# Side-chain changes in a minibinder against addiction module antitoxin RelB

The target was a bacterial protein annotated as addiction module antitoxin RelB, possibly a single domain of it. Its site combined a partly hydrophobic helical surface with an arginine-rich region of strands and loops. The binder was a 63-residue miniprotein with two helices.

Target sequence: MGQKGKLNIKYHPKVKSEDIPRLSSNIAVRIENAIRNRLMVNPIKYGFYLRGTLSGYRKLRVGDWRIIYRIVDKEIRIIAIGNRKDVYKFANIRK

Starting binder sequence: WENLEDALRELFKSLSPEEIAAAERDDLEDLLAESRLGAQDAREDEEIIAKIDREEKKKKKKQ

Backbone model:
Amino acid sequence: MGQKGKLNIKYHPKVKSEDIPRLSSNIAVRIENAIRNRLMVNPIKYGFYLRGTLSGYRKLRVGDWRIIYRIVDKEIRIIAIGNRKDVYKFANIRK
Amino acid sequence: WENLEDALRELFKSLSPEEIAAAERDDLEDLLAESRLGAQDAREDEEIIAKIDREEKKKKKKQ
């Protein structure tokens, strides 16, 4: 455990109940690596800001998959993880 | 809202070192391509989001 402040990551209950079970083992490893090595390191640098109905949220690209999140104070809140074709719909419903 | 590590750790418990190494190679390749392909993917994703935004506005008007 680091002594410096670690960004606190939370995720929507449906990420656990719906999104993560859809991931294959390969994608799950890649998603965790992206969270640990990109999102937790610099969530502003590595993610892209979203517009329109998802204004205020950002995406992180992992191949054809996306992690949709926003930053609230010092907390990263992941609202959806999914294939690019579906994930924005999931995020829009959950917001 | 829930902590992320517990959910992902469950998935990792059943993976072989070879499966993990393969995924890490794929992730590295994706990161190396990120600067070249990120703008293209962003434009395509913006079209998907714009479509959702238009459909959401239609539903609100009909309700």

Initially, binder helix 1 lay against target Tyr11, Ile20, Ala28 and Val29, while the acidic helix 2 ran from target Asn26 past Arg61, Arg66 and Arg84 to Tyr88. Nothing here was measured; every structure and outcome was computed. Each design was made from, and compared with, the best one so far, called the baseline.

## Asp27→Ser

Asp27→Ser appeared to improve predicted binding. In helix 2, the aspartate had only grazed target Arg30, Asn33, Arg38 and Val62, whereas serine sat against Asn33 and hydrogen-bonded to it. A small, uncharged residue may have fitted there more easily, although contacts along helix 1 also shifted. This design became the baseline.

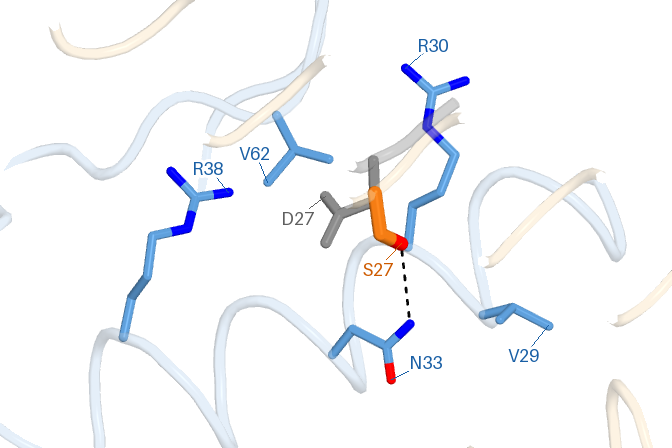
Asp27→Ser near target Arg30, Asn33 and Arg38, with the old side chain gray, the new one orange and target residues blue. Here and below, any dashes link polar atoms that lie close in one sampled model; a bond that most other predictions lack is treated as absent in the text.

## Glu5→Phe and Asp41→Glu

For Glu5→Phe with Asp41→Glu, the predicted outcome was a gain of affinity. In helix 1, Glu5 had lacked a stable partner in the baseline, while phenylalanine lay against target Glu32, Ile35 and Met40. In helix 2, Glu41 kept the salt bridges to target Arg61 and Arg66, but traded the one to Arg84 for packing and a backbone hydrogen bond. Added hydrophobic burial was a plausible cause, but neither change was tested alone. Both were carried forward.

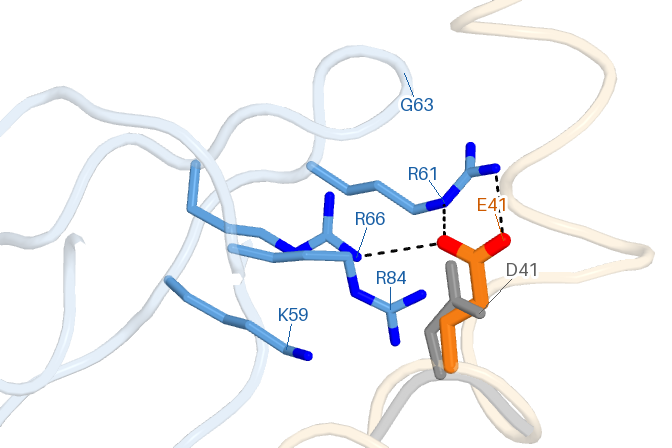
Asp41→Glu with target Lys59, Arg61, Arg66 and Arg84.

## Leu11→Tyr

The Leu11→Tyr variant had lower computed affinity than the baseline. This helix 1 leucine had nestled among target Ile20, Leu23 and Ala28, with a backbone hydrogen bond to Ser25. Tyrosine retained only the Ile20 contact, suggesting that its polar-tipped ring was too large for the space. Leucine was kept.

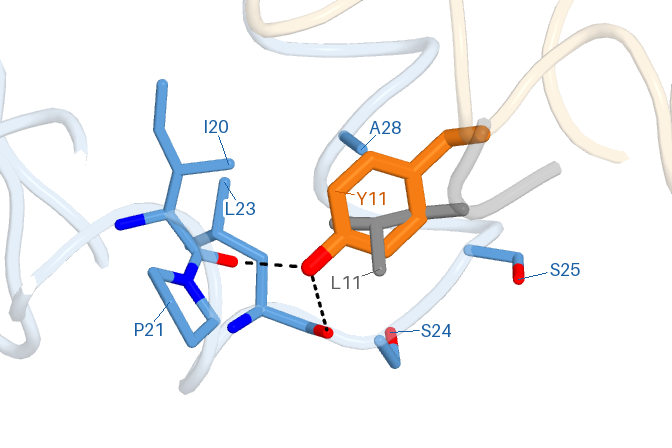
Leu11→Tyr with target Ile20, Leu23, Ser25 and Ala28.

## Ser35→Glu

Ser35→Glu amounted to a neutral change for predicted binding. Neither residue at this helix 2 position made lasting contact with the target, so the added charge apparently went unused. The change was not adopted.

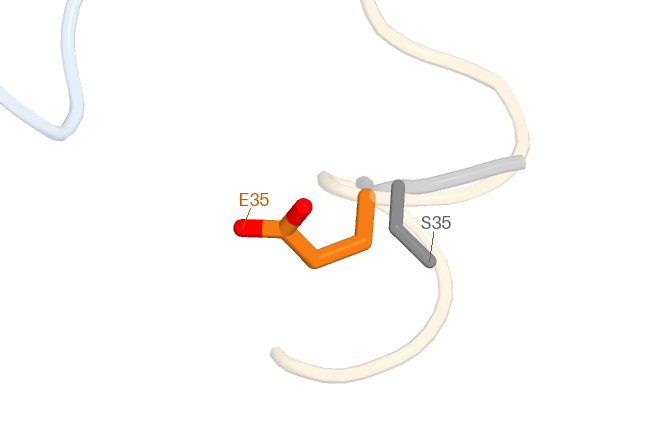
Ser35→Glu, with no target residue near enough to draw.

## Ser27→Ala

Following Ser27→Ala, the modelled complex showed essentially unchanged binding. Alanine gave up the hydrogen bond to target Asn33 but rested against Asn33 and Arg30. The earlier gain therefore probably owed more to replacing aspartate with something small and neutral than to that bond. Serine stayed.

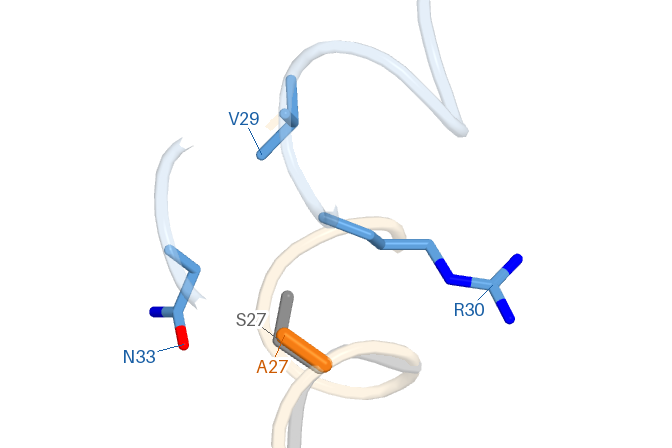
Ser27→Ala with target Val29, Arg30 and Asn33.

## Asp45→Tyr

Asp45→Tyr appeared to impair predicted binding. From helix 2, the aspartate had formed salt bridges with target Lys59, Arg66 and Arg84 and a hydrogen bond with Tyr88. Tyrosine held no stable contact, and binder Glu41 also lost hold of target Arg84. Removing a carboxylate from this basic cluster was the likely cost, and the change was discarded.

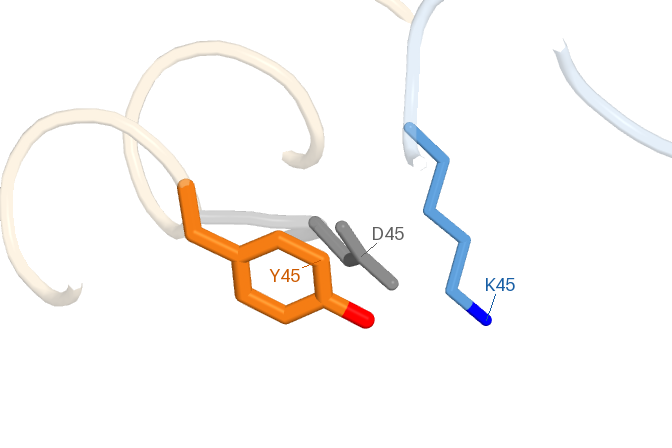
Asp45→Tyr near target Lys45, with the old binder overlaid on the new pose.

## Trp1→Gln

For Trp1→Gln, the prediction was a gain of affinity. The tryptophan, in the N-terminal loop, had touched target Ile9 and Met40, while glutamine found no lasting partner. Elsewhere, binder Ala7 gained contact with target Ile20, and binder Leu37 with target Arg61. The local contacts did not explain the gain, though the binder may have seated better overall. This design became the baseline.

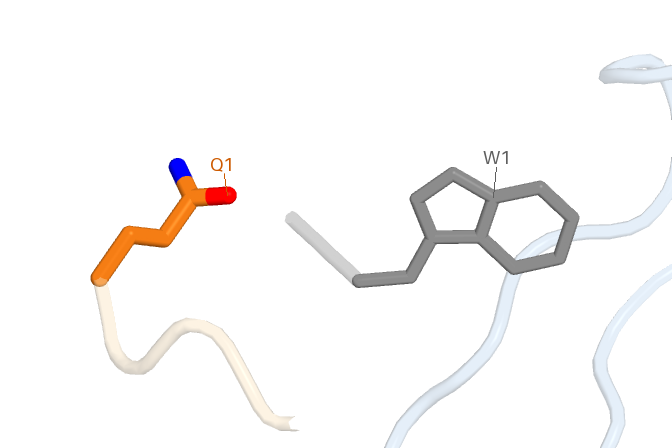
Trp1→Gln, with the old binder overlaid on the new pose and no target residue near enough to draw.

## Leu11→Val

The Leu11→Val variant roughly matched the baseline in computed affinity. Valine preserved the contacts with target Ile20 and Ala28 and the backbone hydrogen bond to Ser25. Together with the tyrosine result, this suggested a preference for aliphatic side chains of modest size. Leucine remained.

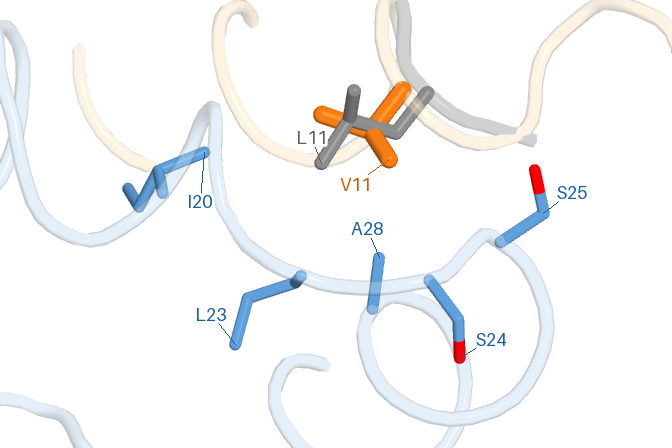
Leu11→Val with target Ile20, Ser25 and Ala28.

## Asp45→Ala

Asp45→Ala was a downgrade to predicted binding. Alanine lost the links to target Lys59, Arg66, Arg84 and Tyr88, and binder Glu34 and Leu37 no longer met target Arg61. Since a small replacement and a bulky one both fared worse, the missing carboxylate was a better explanation than crowding. Aspartate was retained.

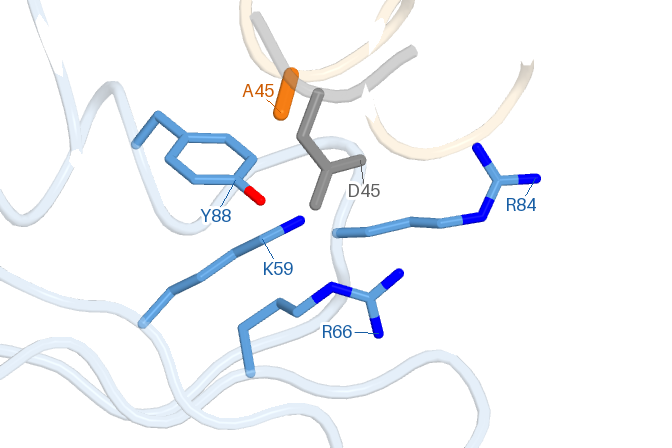
Asp45→Ala with target Lys59, Arg66, Arg84 and Tyr88.

## Asn3→Ser and Ile52→Val

After Asn3→Ser and Ile52→Val, modelled binding was about the same. In the N-terminal loop, Asn3 had only brushed target Tyr11, whereas serine hydrogen-bonded to Tyr11 and Lys16. In helix 2, Ile52 had leaned on target Tyr88 and Lys89, which the shorter valine scarcely reached. The effects could have cancelled or both been negligible. Neither change was kept.

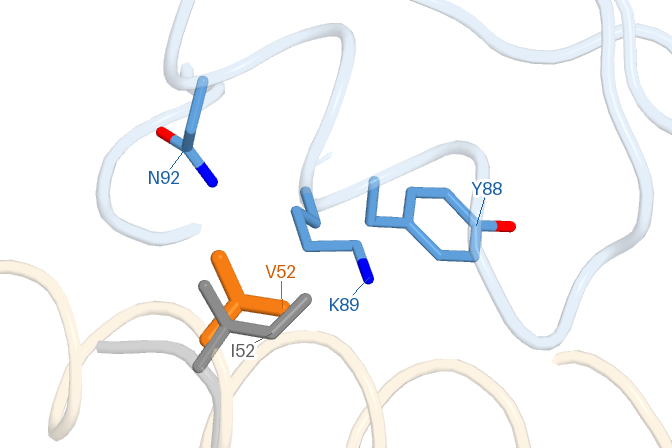
Ile52→Val in the paired design, with target Tyr88, Lys89 and Asn92.

## Ile52→Val

Ile52→Val alone appeared to have no effect on predicted binding. This time valine contacted target Tyr88, Lys89 and Asn92, and binder Ile48 also reached Tyr88. Either branched residue seemed adequate, implying that Ser3 had added little in the paired design. Isoleucine stayed.

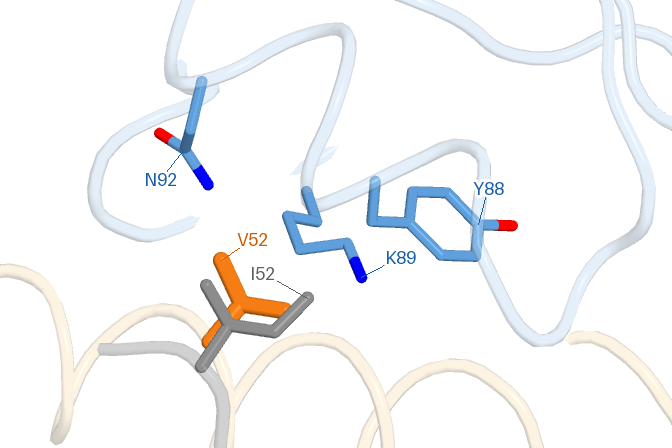
Ile52→Val alone, with target Tyr88, Lys89 and Asn92.

## Leu31→Phe

For Leu31→Phe, no appreciable change in affinity was predicted. The helix 2 leucine had rested on target Arg38, and phenylalanine extended to Tyr46 as well. There was evidently room for a ring, but the added contact brought no clear benefit, and the change was not adopted.

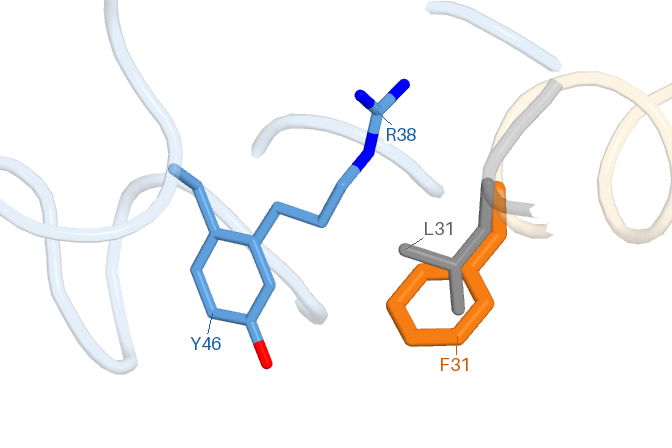
Leu31→Phe with target Arg38 and Tyr46.

## Glu2→Gln

The Glu2→Gln variant was about level with the baseline in computed affinity. This loop glutamate had only skimmed target Tyr11, and glutamine had no regular partner, so the charge seemed unimportant. The baseline stood.

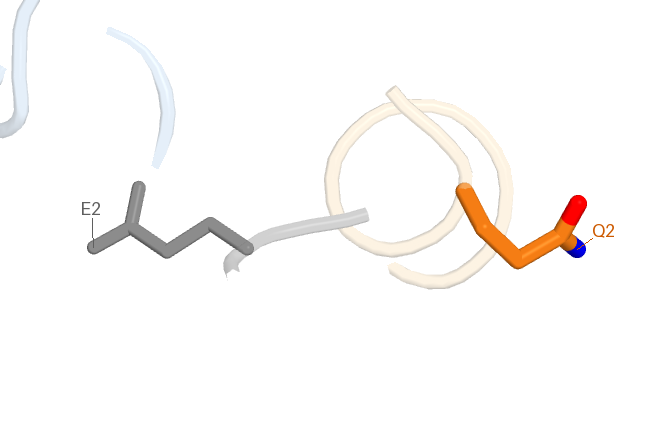
Glu2→Gln, with the old binder overlaid on the new pose and no target residue within drawing range.

## Asn3→Ser and Leu15→Met

Asn3→Ser with Leu15→Met was a neutral pairing for predicted binding. Ser3 again hydrogen-bonded to target Tyr11 and Lys16. In the loop between the helices, methionine kept leucine's contact with target Ser25 and added Val29, while binder Leu11 lost its backbone hydrogen bond to Ser25. The new contacts yielded no net advantage, and neither change was carried forward.

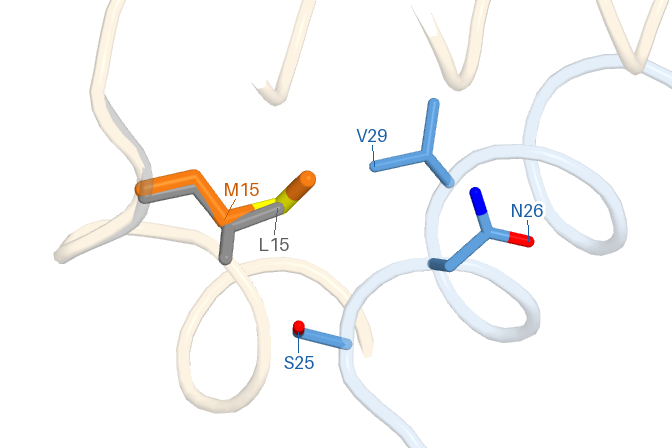
Leu15→Met with target Ser25, Asn26 and Val29.

## Ile20→Val

Following Ile20→Val in binder helix 2, the modelled complex showed much the same binding. Isoleucine had made only glancing contact with target Val29, and valine made none that lasted, so there was probably little to lose. Isoleucine remained.

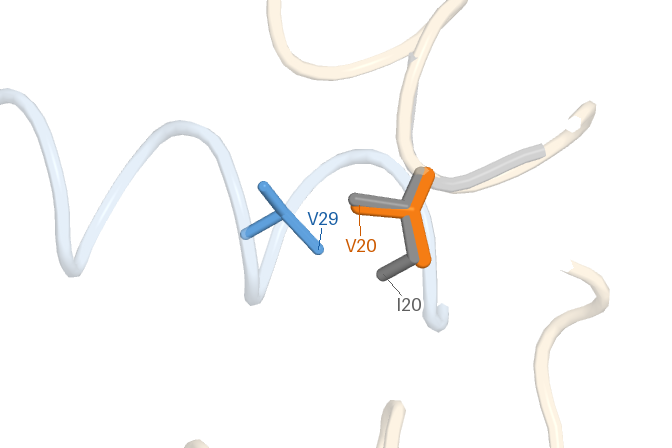
Binder Ile20→Val with target Val29.

## Ala23→Met

Ala23→Met appeared to impair predicted binding severely. The helix 2 alanine had fitted against target Asn26 and Val29. With methionine, the binder could not be placed reliably, so no new contacts could be assigned. The longer side chain probably overfilled a spot where the two proteins approached closely. Alanine was kept.

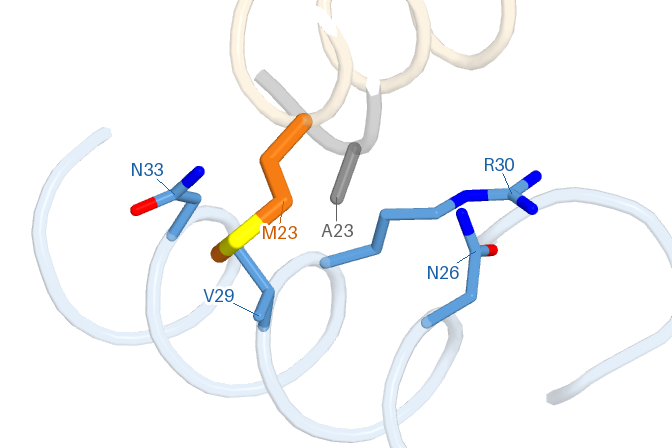
Ala23→Met overlaid on the earlier design's pose, with target Asn26, Val29, Arg30 and Asn33.

## Phe12→Arg and Asp30→Tyr

For Phe12→Arg with Asp30→Tyr, the predicted outcome was a large loss of affinity. Phe12 in helix 1 had covered target Ser25, Ala28 and Val29. Asp30 in helix 2 had formed a salt bridge with target Arg30, touched Val62 and hydrogen-bonded to the Gly63 backbone. The variant gave no trustworthy binding arrangement. A charge on a largely nonpolar patch, the lost salt bridge, or both could have been responsible. Both changes were discarded.

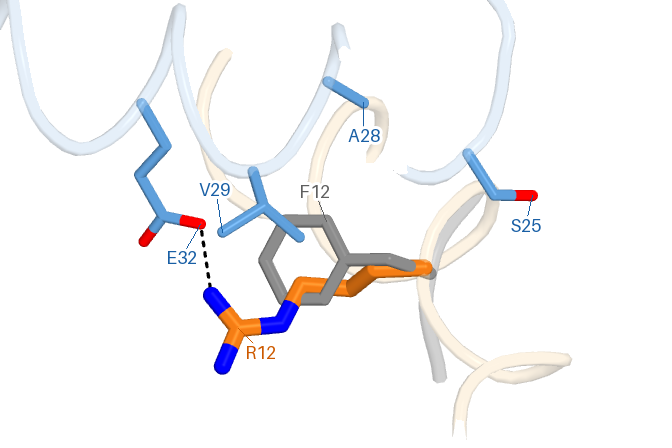
Phe12→Arg with target Ser25, Ala28, Val29 and Glu32.

## Ile49→Gln

In the Ile49→Gln variant, computed affinity fell relative to the baseline. The helix 2 isoleucine had lain against target Leu54 and Tyr88, whereas glutamine hydrogen-bonded to the backbone of target Arg51. Some contacts with target Arg61 and Arg84 also disappeared elsewhere along the helix. The polar bond apparently did not make up for the lost hydrophobic packing, and isoleucine was retained.

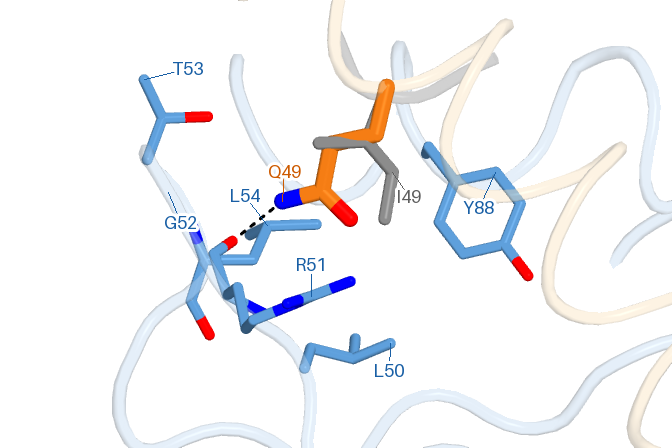
Ile49→Gln with target Arg51, Leu54 and Tyr88.

## The final design and what the predictions favored

The best design carried Trp1→Gln, Glu5→Phe, Asp27→Ser and Asp41→Glu. It was predicted to bind far better than the starting binder, with a confidently modelled interface.

Final binder sequence: QENLFDALRELFKSLSPEEIAAAERDSLEDLLAESRLGAQEAREDEEIIAKIDREEKKKKKKQ

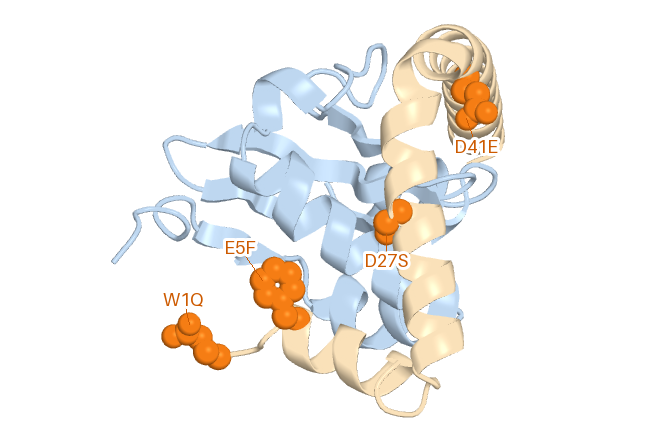
The final complex, with the target pale blue, the binder pale orange and side chains that differ from the start as orange spheres.

On helix 1, the predictions favored a hydrophobic face, with leucine or valine at position 11 against target Ile20 and Ala28. Binder Leu4, Phe5, Leu8 and Phe12 completed that face, though none was tested alone. Where helix 2 passed target Asn26, Val29 and Asn33, small residues were preferred: alanine at position 23, and serine or alanine at 27.

Further along, the predictions favored aspartate at position 45, facing target Lys59, Arg66 and Arg84. Binder Asp30 and Glu41 also paired with target arginines, although their separate contributions were unresolved. Beside target Tyr88, branched hydrophobic residues served well: isoleucine at position 49, and isoleucine or valine at 52.

The predictions argued against bulk at position 23, tyrosine at 11, loss of the acid at 45, a polar residue at 49, and the joint replacement of Phe12 and Asp30 by arginine and tyrosine. They also preferred glutamine to tryptophan at position 1, and gave little reward for extra contacts from positions 3, 15 and 31.